Designing an antibody Fv against a DUF4406 domain-containing protein

How does an antibody grip a surface crowded with negative charge? At this site, glutamates and aspartates, mostly on helices, lie among nonpolar and aromatic side chains. Covering a carboxylate strips away its water, so a binder needs to offer it a replacement partner while also fitting the greasy surface next door.

The target is a DUF4406 domain-containing protein from Actinomyces: MRLYIAGPITGTDDFQAAFSNAAKDLREAGYDVRNPAAISPDAAMEKRRPRDTSWQMWMRVTTAMLATCDGVALLPGWRASRGAMVEADWAEAIGLPVMEIDDWLEERRYA

We start from this Fv: VH: EVQLVESGGGLIQPGGSLRLSCAASGLTLNGFKLSWVRQAPGKGLEWVSVILINGVAFYADSVKGRFTISRDNSKNTLYLQMNSLRAEDTAVYYCARYLYRGVSWGQGTLVTVSS VL: DIQMTQSPSSLSASVGDRVTITCQASQDVSYRLNWYQQKPGKAPKLLIYDMDQLATGVPSRFSGSGSGTDFTFTISSLQPEDIATYYCQQLYKYPWTFGQGTRLEIK

The two are predicted to dock like this:
Amino acid sequence: MRLYIAGPITGTDDFQAAFSNAAKDLREAGYDVRNPAAISPDAAMEKRRPRDTSWQMWMRVTTAMLATCDGVALLPGWRASRGAMVEADWAEAIGLPVMEIDDWLEERRYA
Amino acid sequence: EVQLVESGGGLIQPGGSLRLSCAASGLTLNGFKLSWVRQAPGKGLEWVSVILINGVAFYADSVKGRFTISRDNSKNTLYLQMNSLRAEDTAVYYCARYLYRGVSWGQGTLVTVSS
Amino acid sequence: DIQMTQSPSSLSASVGDRVTITCQASQDVSYRLNWYQQKPGKAPKLLIYDMDQLATGVPSRFSGSGSGTDFTFTISSLQPEDIATYYCQQLYKYPWTFGQGTRLEIK
Repeated sequence: MRLYIAGPITGTDDFQAAFSNAAKDLREAGYDVRNPAAISPDAAMEKRRPRDTSWQMWMRVTTAMLATCDGVALLPGWRASRGAMVEADWAEAIGLPVMEIDDWLEERRYA
Repeated sequence: EVQLVESGGGLIQPGGSLRLSCAASGLTLNGFKLSWVRQAPGKGLEWVSVILINGVAFYADSVKGRFTISRDNSKNTLYLQMNSLRAEDTAVYYCARYLYRGVSWGQGTLVTVSS
Repeated sequence: DIQMTQSPSSLSASVGDRVTITCQASQDVSYRLNWYQQKPGKAPKLLIYDMDQLATGVPSRFSGSGSGTDFTFTISSLQPEDIATYYCQQLYKYPWTFGQGTRLEIK
């Protein structure tokens, strides 16, 4: 089962550590994980369209990653992230499970 | 537009068995936590059971060992198998579906356990 | 088990009044607290989820707040259709216990 990690990046100090720690915990629980915070800025810039804002560019790249996943794992503070809200709504609209990190860990703890 | 419809309630003698069903329309049950909640006549709400996405279940102490929650994703239906029924199990039984942004409730089915 | 204690058990208020109901958990339940409205003879209806989030289609006169163990549900201006029993529920630890309910009546 492949999980996409959704949470605040813009305006969040040390967001890479939060995403990396969550990815580690989920992988140790046996999930395959896609971490959008690990996408290199150079790789994202290669796919940027001429009129994209920074937010549009990142949303295109991260949505492509999300589309390969089976569910969404929400970081603490995800409600303050417009991007995470969009990703969660998209996943729900196509019937994918959306839960917080601790709920995904609970699923494997008793599995 | 989303509907959860419980069925299978009725009058049963103590020690009897019933199976409740919760059929969903306009939504899928697959990929969500699901629960049963009951309400005795004139009383408050009491949580009965939950089933996780992976099929693991938890129960209130009052029903543990007697009730079994299960789901059939191919039929989009949640079940509650109730064995060794007691008078104190008399209640309206509701199913609930849990989302990251809400909870959907069924309309309930009445179970009466009486001699 | 986490006990949820609602106050008051019953309440009488006039249309237009501000109504406040509290719920206290015996242990920290974080933000994992929901508020439900139940009208006589009907299923419960979600009003507030995750402590302070307004459910879809619920009027803005309803709100929730709190922290950890102490939670508050508020109706900013009571309407006649708000006659109901209100329940809190914690969803932090199994069993997912409810408060005993608060019956709200119009004077």

All structures and outcomes here are computational, predicted by a model rather than measured in an experiment. Numbering is sequential along each chain. Binder residues carry VH or VL, and residues without a chain name belong to the target.

In the starting model, CDR-H2 rests against target M99, E106, E107 and Y110, while VH Y100 in CDR-H3 nestles among L74, W78, A88, E92 and V98. VH K33, VH R101 and VL R32 form salt bridges with the target's acids, and VL D50 pairs with R79.

What happens with VH F58L, which trades a ring for a branched chain in CDR-H2? The design ranks better. Leucine lies against Y110 as phenylalanine did, and VH L52 now reaches Y110 too. The smaller side chain may let the loop settle around that tyrosine. This becomes the best design so far.

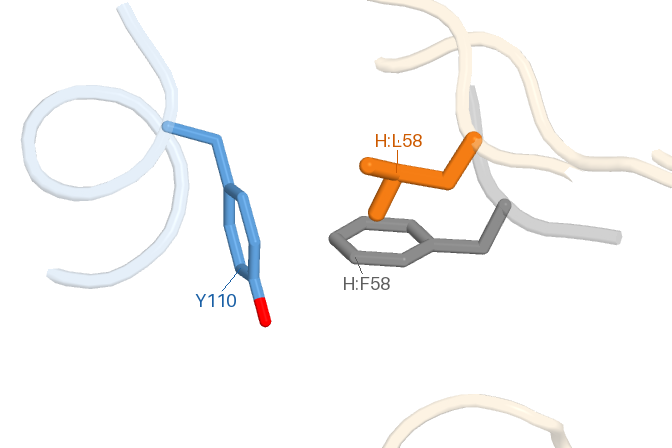
VH F58L beside target Y110, with the old side chain in gray, the new one in orange and the target in blue. The close-ups each come from a single predicted structure, whose polar contacts are dashed; the text follows the consensus of the predictions, so the two can differ.

Does the kind of positive charge matter in CDR-H1, as in VH K33R? The ranking is about the same. Lysine forms salt bridges with D103 and E106, whereas arginine bridges only to D103 and leans on it and M99. The exchange appears even, and lysine stays.

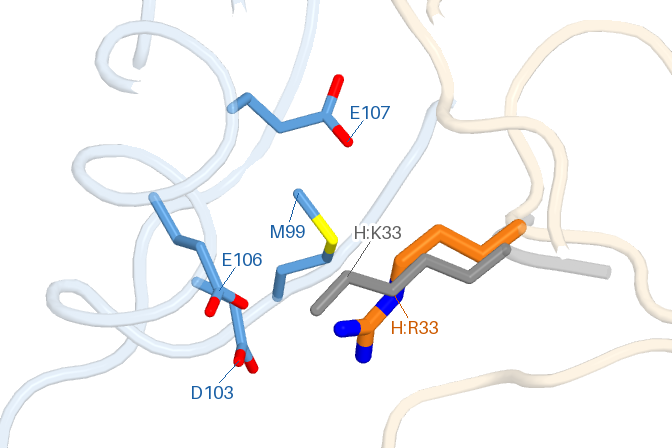
VH K33R with target M99, D103, E106 and E107.

What about bringing a charge into CDR-H2 with VH I53R? It is predicted to bind far more weakly. Isoleucine touches M99 and E107, with a backbone hydrogen bond to E107. Arginine gains a salt bridge to E107 and reaches P97 and W104, but the backbone bonds from this position and VH N54 disappear. Fitting the long side chain probably displaces the loop.

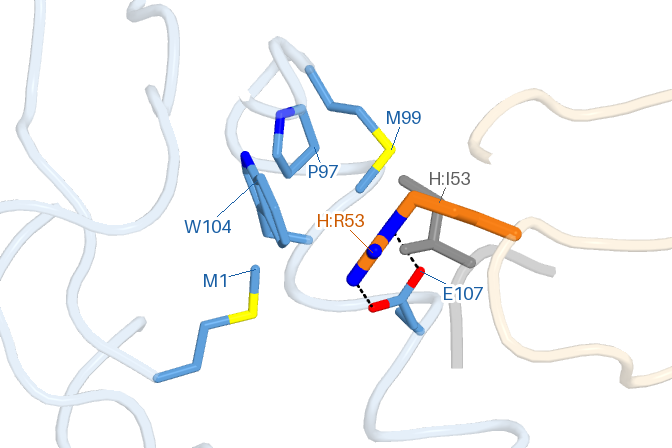
VH I53R with target M1, P97, M99, W104 and E107.

How does arginine fare in CDR-L3, as VL Y94R? This design ranks far worse. Tyrosine lies against E106 and hydrogen-bonds to it. Arginine offers just a salt bridge there, and VH R101 loses its link to E92. Opposite charge alone seems a poor substitute for a fitted ring.

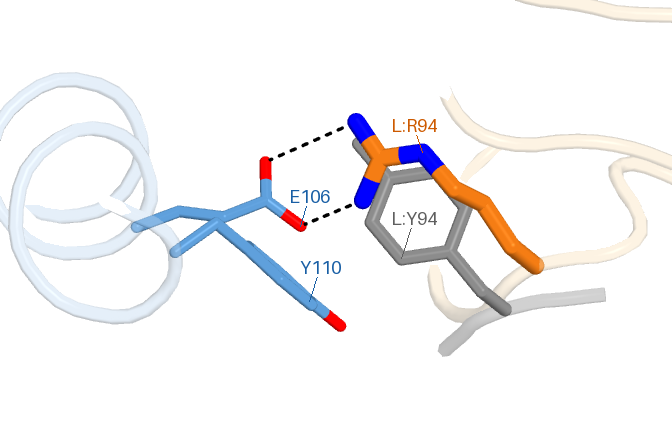
VL Y94R with target E106 and Y110.

Suppose we rework CDR-H2 with VH L52I, I53P and N54L together? The calculation strongly disfavors it. VH I52 lacks leucine's contact with Y110. VH P53, having no amide hydrogen, loses the backbone bond to E107, and VH L54 gives up asparagine's bond to the E107 backbone. New contacts, including VH L54 with M1 and R108, apparently do not compensate, though no single mutation can be blamed.

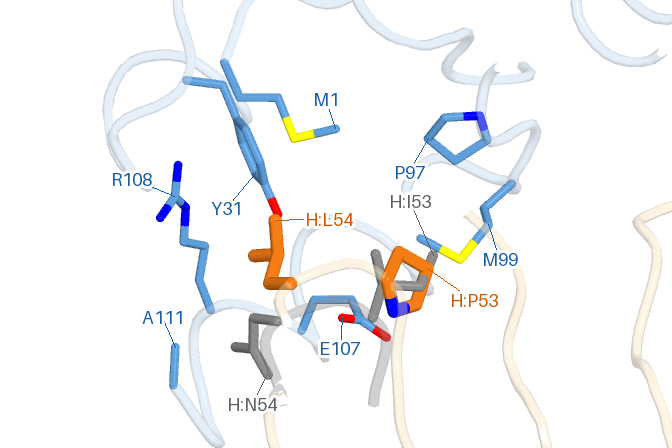
VH N54L and I53P with nearby target residues, including M1, P97, M99, E107 and R108.

What follows from VH L52P and L58V plus the framework mutation VL Y49H? By the model, binding is much less likely. Both VH positions let go of Y110, VL H49 loses tyrosine's faint contact with R79, and VH K33 parts from D103 and E106. The disturbance spreads beyond the mutated sites, and its causes cannot be separated.

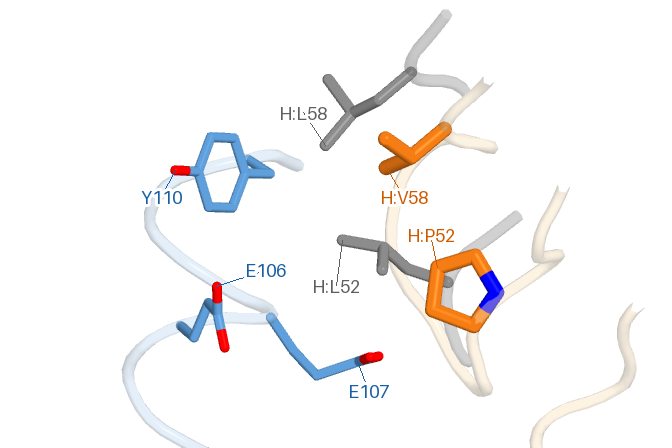
VH L52P and L58V with target E106, E107 and Y110.

And a larger side chain on its own, VH L52Y? It ranks far worse. Tyrosine keeps leucine's contacts with E107 and Y110 and adds a hydrogen bond to E106, but VL Y94 loses its hold on E106. The two tyrosines may be competing for space.

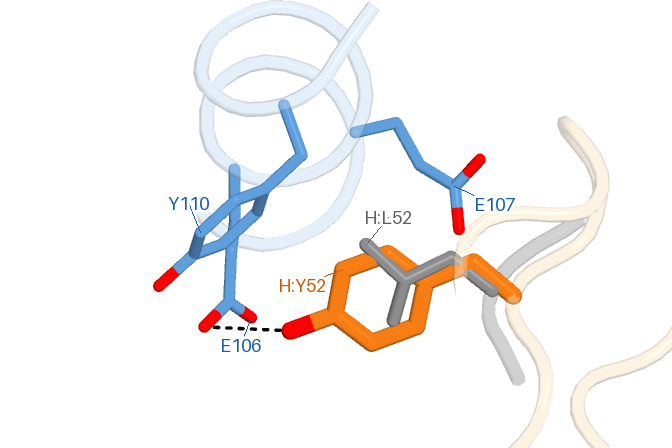
VH L52Y with target E106, E107 and Y110.

What does a flexible, charged chain do there, in VH L52K? The calculation disfavors it, though less severely. Lysine forms a salt bridge with E106 and bonds to the backbone of E106 and R109. However, neither it nor VH L58 rests on Y110, and VH K33 loses D103. The polar gains seem not to repay those losses.

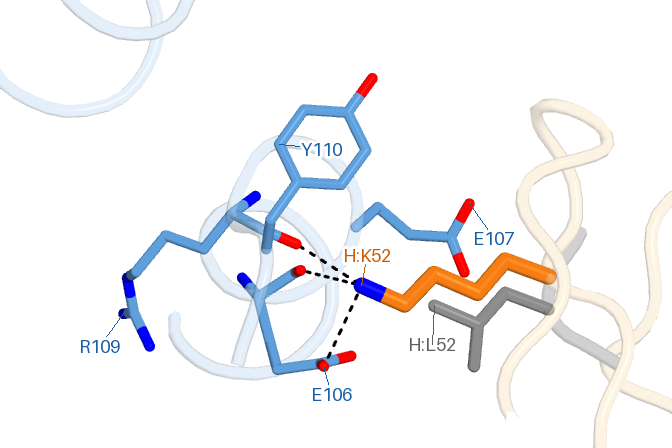
VH L52K with target E106, E107, R109 and Y110.

What if we shrink the side chain with VH L52A? Predicted binding is far weaker. Alanine only grazes E107 and misses Y110, while VL Y94 again loses E106. Taken together, these designs suggest that leucine's size and shape fill this space while keeping its neighbors in place. VH L52 stays.

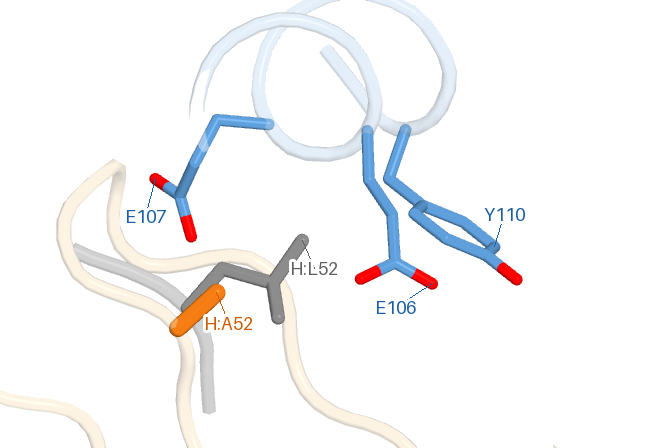
VH L52A with target E106, E107 and Y110.

Turning to CDR-H3, what is the effect of VH R101G? The design ranks worse. Arginine pairs with D89 and E92, whereas glycine merely brushes R79. VH L99 comes against E92 but cannot balance its charge, so a positive side chain appears useful here.

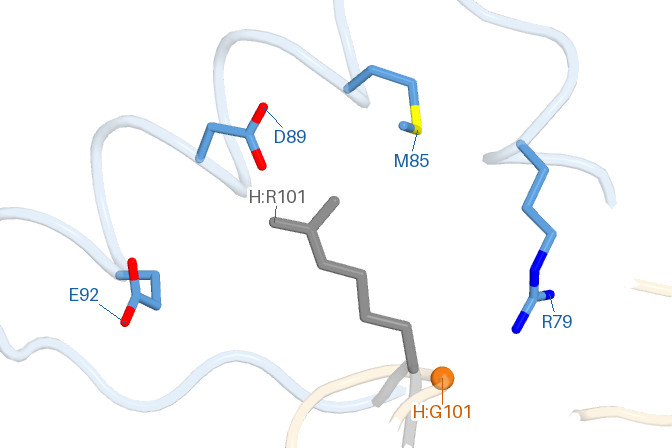
VH R101G with target R79, M85, D89 and E92.

What if VH R101G comes with VL R32F in CDR-L1 and VL D50G in CDR-L2? This ranks far below the best design so far. The mutations remove the side chains that pair with D89 and E92, with E100 and D103, and with R79, respectively. Any relief of repulsion between VL D50 and E100 seems insufficient, but the model cannot place this Fv reliably, so there are no new contacts to interpret.

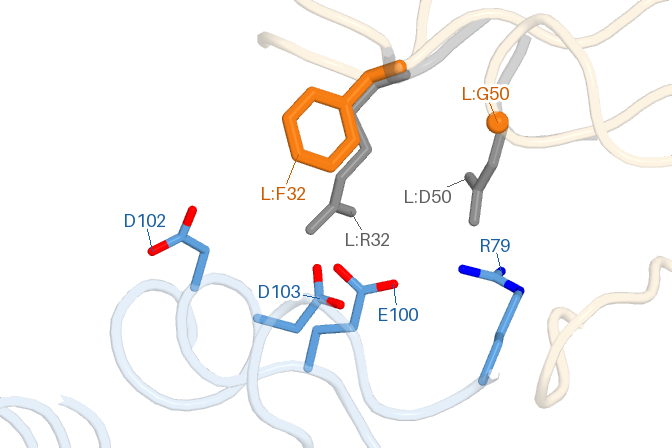
VL R32F and D50G, laid onto the earlier design's pose, with target R79, E100, D102 and D103.

How about VH V56L, VH R101Y and VL Y94S? The combination is strongly disfavored. The original residues touch Y110, pair with D89 and E92, and hydrogen-bond to E106, respectively. Losing the charge and the CDR-L3 ring could matter, but the predicted arrangement is too uncertain to explain the result.

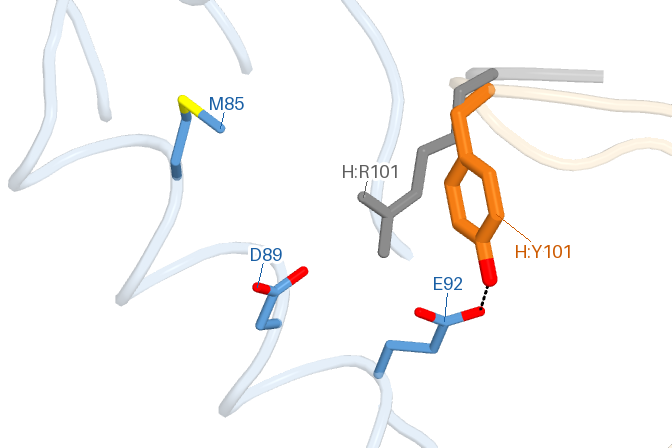
VH R101Y with target M85, D89 and E92.

What do VH I53V, VL Y31H and VL K93D do together? They are predicted to make the Fv bind more tightly. Valine preserves isoleucine's contacts, including the backbone bond to E107, and adds P97. In CDR-L1, histidine keeps tyrosine's hydrogen bond to E100 without lying against it. In CDR-L3, aspartate skims Y110, where lysine had no lasting contact. We cannot assign the credit, and all three pass into the best design so far.

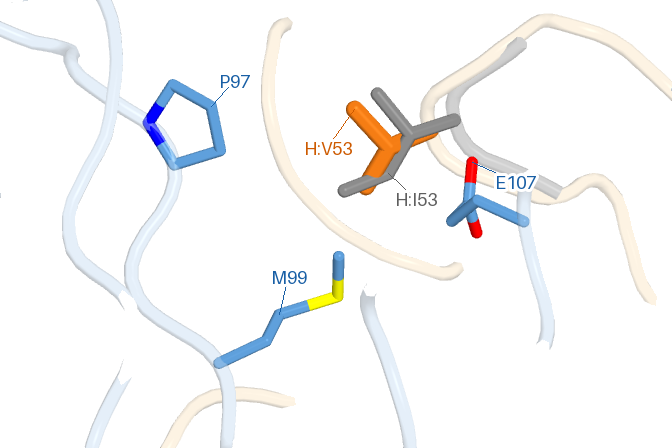
VH I53V with target P97, M99 and E107.

How does VH K33R behave on this background? It again ranks about level. Arginine now keeps lysine's salt bridges to D103 and E106, adds E107, touches M99 and bonds to the D103 backbone. These richer contacts do not explain the unchanged result, and we keep lysine.

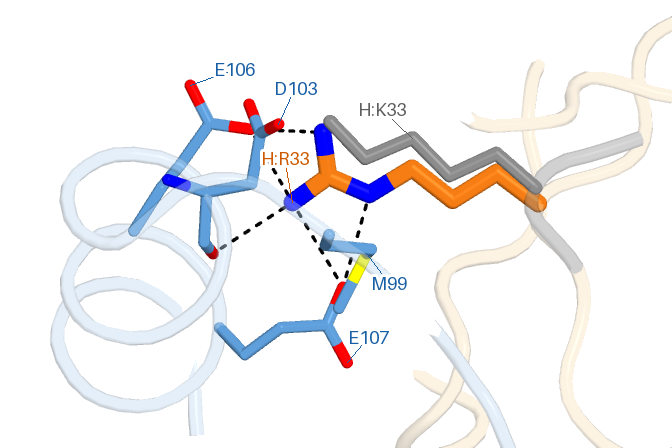
VH K33R on the updated design, with target M99, D103, E106 and E107.

What does a single methyl group do in CDR-H1, with VH G31A? The calculation favors it. Glycine hardly reaches P97, while alanine sits against its ring, although VH V53 loses some contact with E107. The methyl plausibly fills a small nonpolar gap and may also steady the loop. It joins the best design so far.

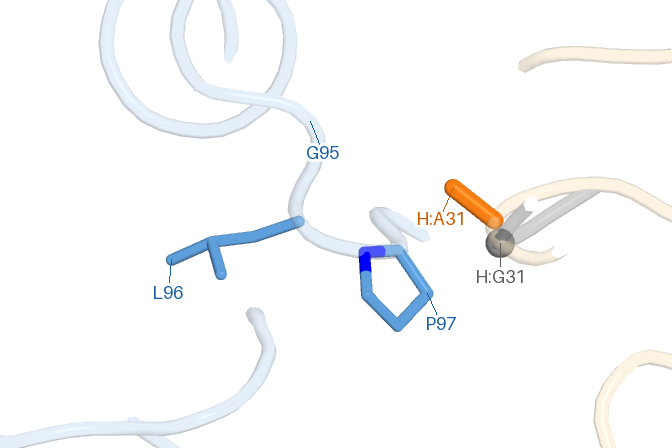
VH G31A with target G95, L96 and P97.

And swapping a methyl for a hydroxyl in CDR-H2, with VH V56T? Predicted binding is essentially unchanged. Threonine rests on Y110 like valine and adds a hydrogen bond to its backbone. Elsewhere, VH R101 regains D89, while VL Q53 loses a hydrogen bond to R79. The hydroxyl may simply trade water for a protein partner. Valine remains.

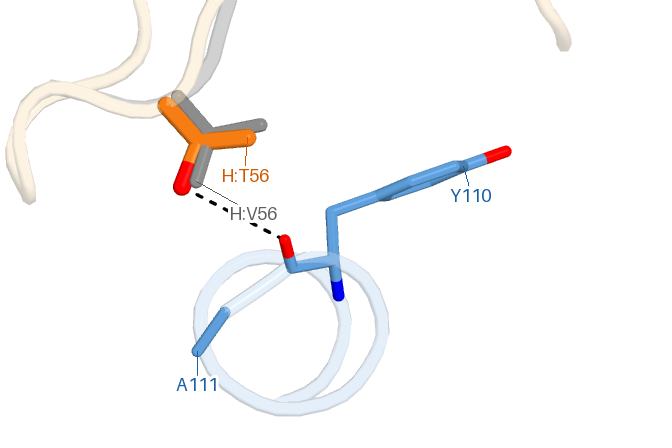
VH V56T with target Y110 and A111.

What comes of enlarging the CDR-H3 ring with VH Y100W? The design ranks about the same. Tryptophan keeps L74, W78, A88 and V98 and reaches M85. It hydrogen-bonds to E92 in place of tyrosine's bonds to D89 and R79, and VH R101 picks up D89. The pocket appears to accept either ring, and tyrosine is retained.

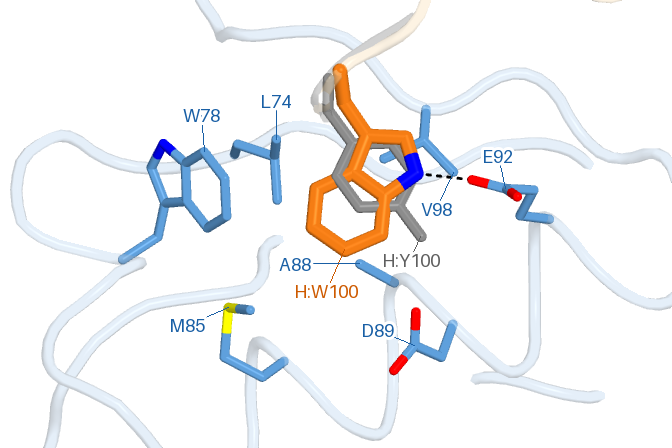
VH Y100W with target L74, W78, M85, A88, D89, E92 and V98.

What happens in CDR-L1 with VL R32G alone? By the model, the design is less likely to bind. Arginine bridges to E100 and D103, and glycine has no persistent contact. VL H31 also loses its bond to E100, and VH Y100 loosens from R79 and E92. The arginine may help position the Fv as well as balance charge, and it stays.

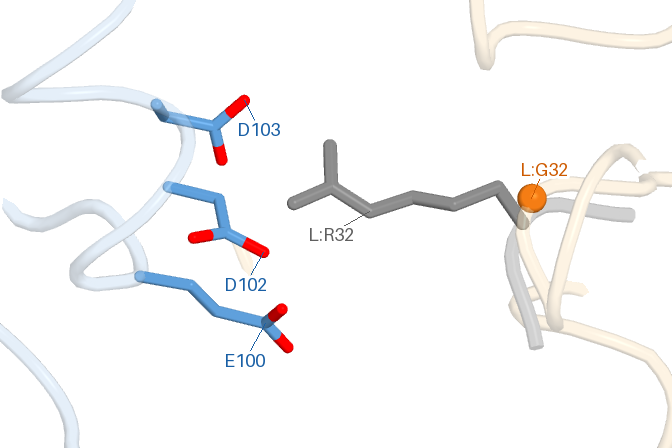
VL R32G with target E100, D102 and D103.

The best design overall carries VH G31A, I53V and F58L with VL Y31H and K93D. It ranks far better than the start, and its interface is predicted with confidence.

Its sequence is: VH: EVQLVESGGGLIQPGGSLRLSCAASGLTLNAFKLSWVRQAPGKGLEWVSVILVNGVALYADSVKGRFTISRDNSKNTLYLQMNSLRAEDTAVYYCARYLYRGVSWGQGTLVTVSS VL: DIQMTQSPSSLSASVGDRVTITCQASQDVSHRLNWYQQKPGKAPKLLIYDMDQLATGVPSRFSGSGSGTDFTFTISSLQPEDIATYYCQQLYDYPWTFGQGTRLEIK

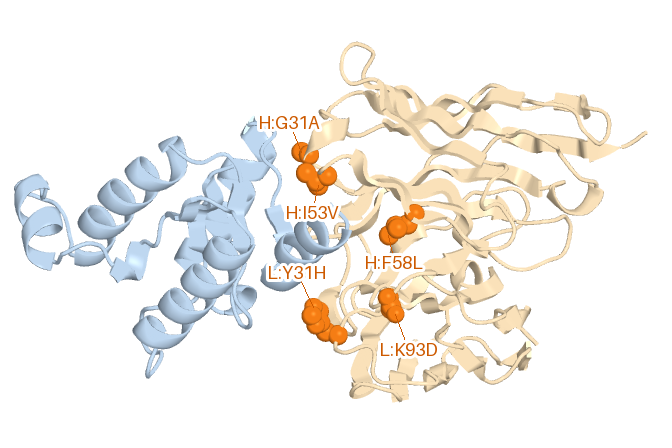
The final complex, with the target in pale blue, the binder in pale orange and side chains that differ from the start as orange spheres.

So what does this target want? The predictions favor positive charge at particular places: lysine or arginine at VH 33 facing D103 and E106, VH R101 near D89 and E92, and VL R32 between E100 and D103. They also favor keeping an aromatic ring at VH 100, in the pocket around L74 and W78, and VL Y94 against E106. Nearby, VL H31 bonds to E100, and VL D50 and VL Q53 attend to R79.

Around P97, M99 and Y110, the predictions favor modest nonpolar side chains: alanine at VH 31, valine at VH 53, and leucine at VH 52 and VH 58, with either valine or threonine accepted at VH 56. The best design also preserves the backbone hydrogen bonds from VH V53 and VH N54 to E107.

The predictions disfavor replacing VH L52, stripping out the paired arginines, and adding positive charge at VH 52, VH 53 or VL 94, as well as the combinations that put proline in CDR-H2. Even on so acidic a surface, a new salt bridge appears to be a poor trade when it costs close packing or backbone hydrogen bonds.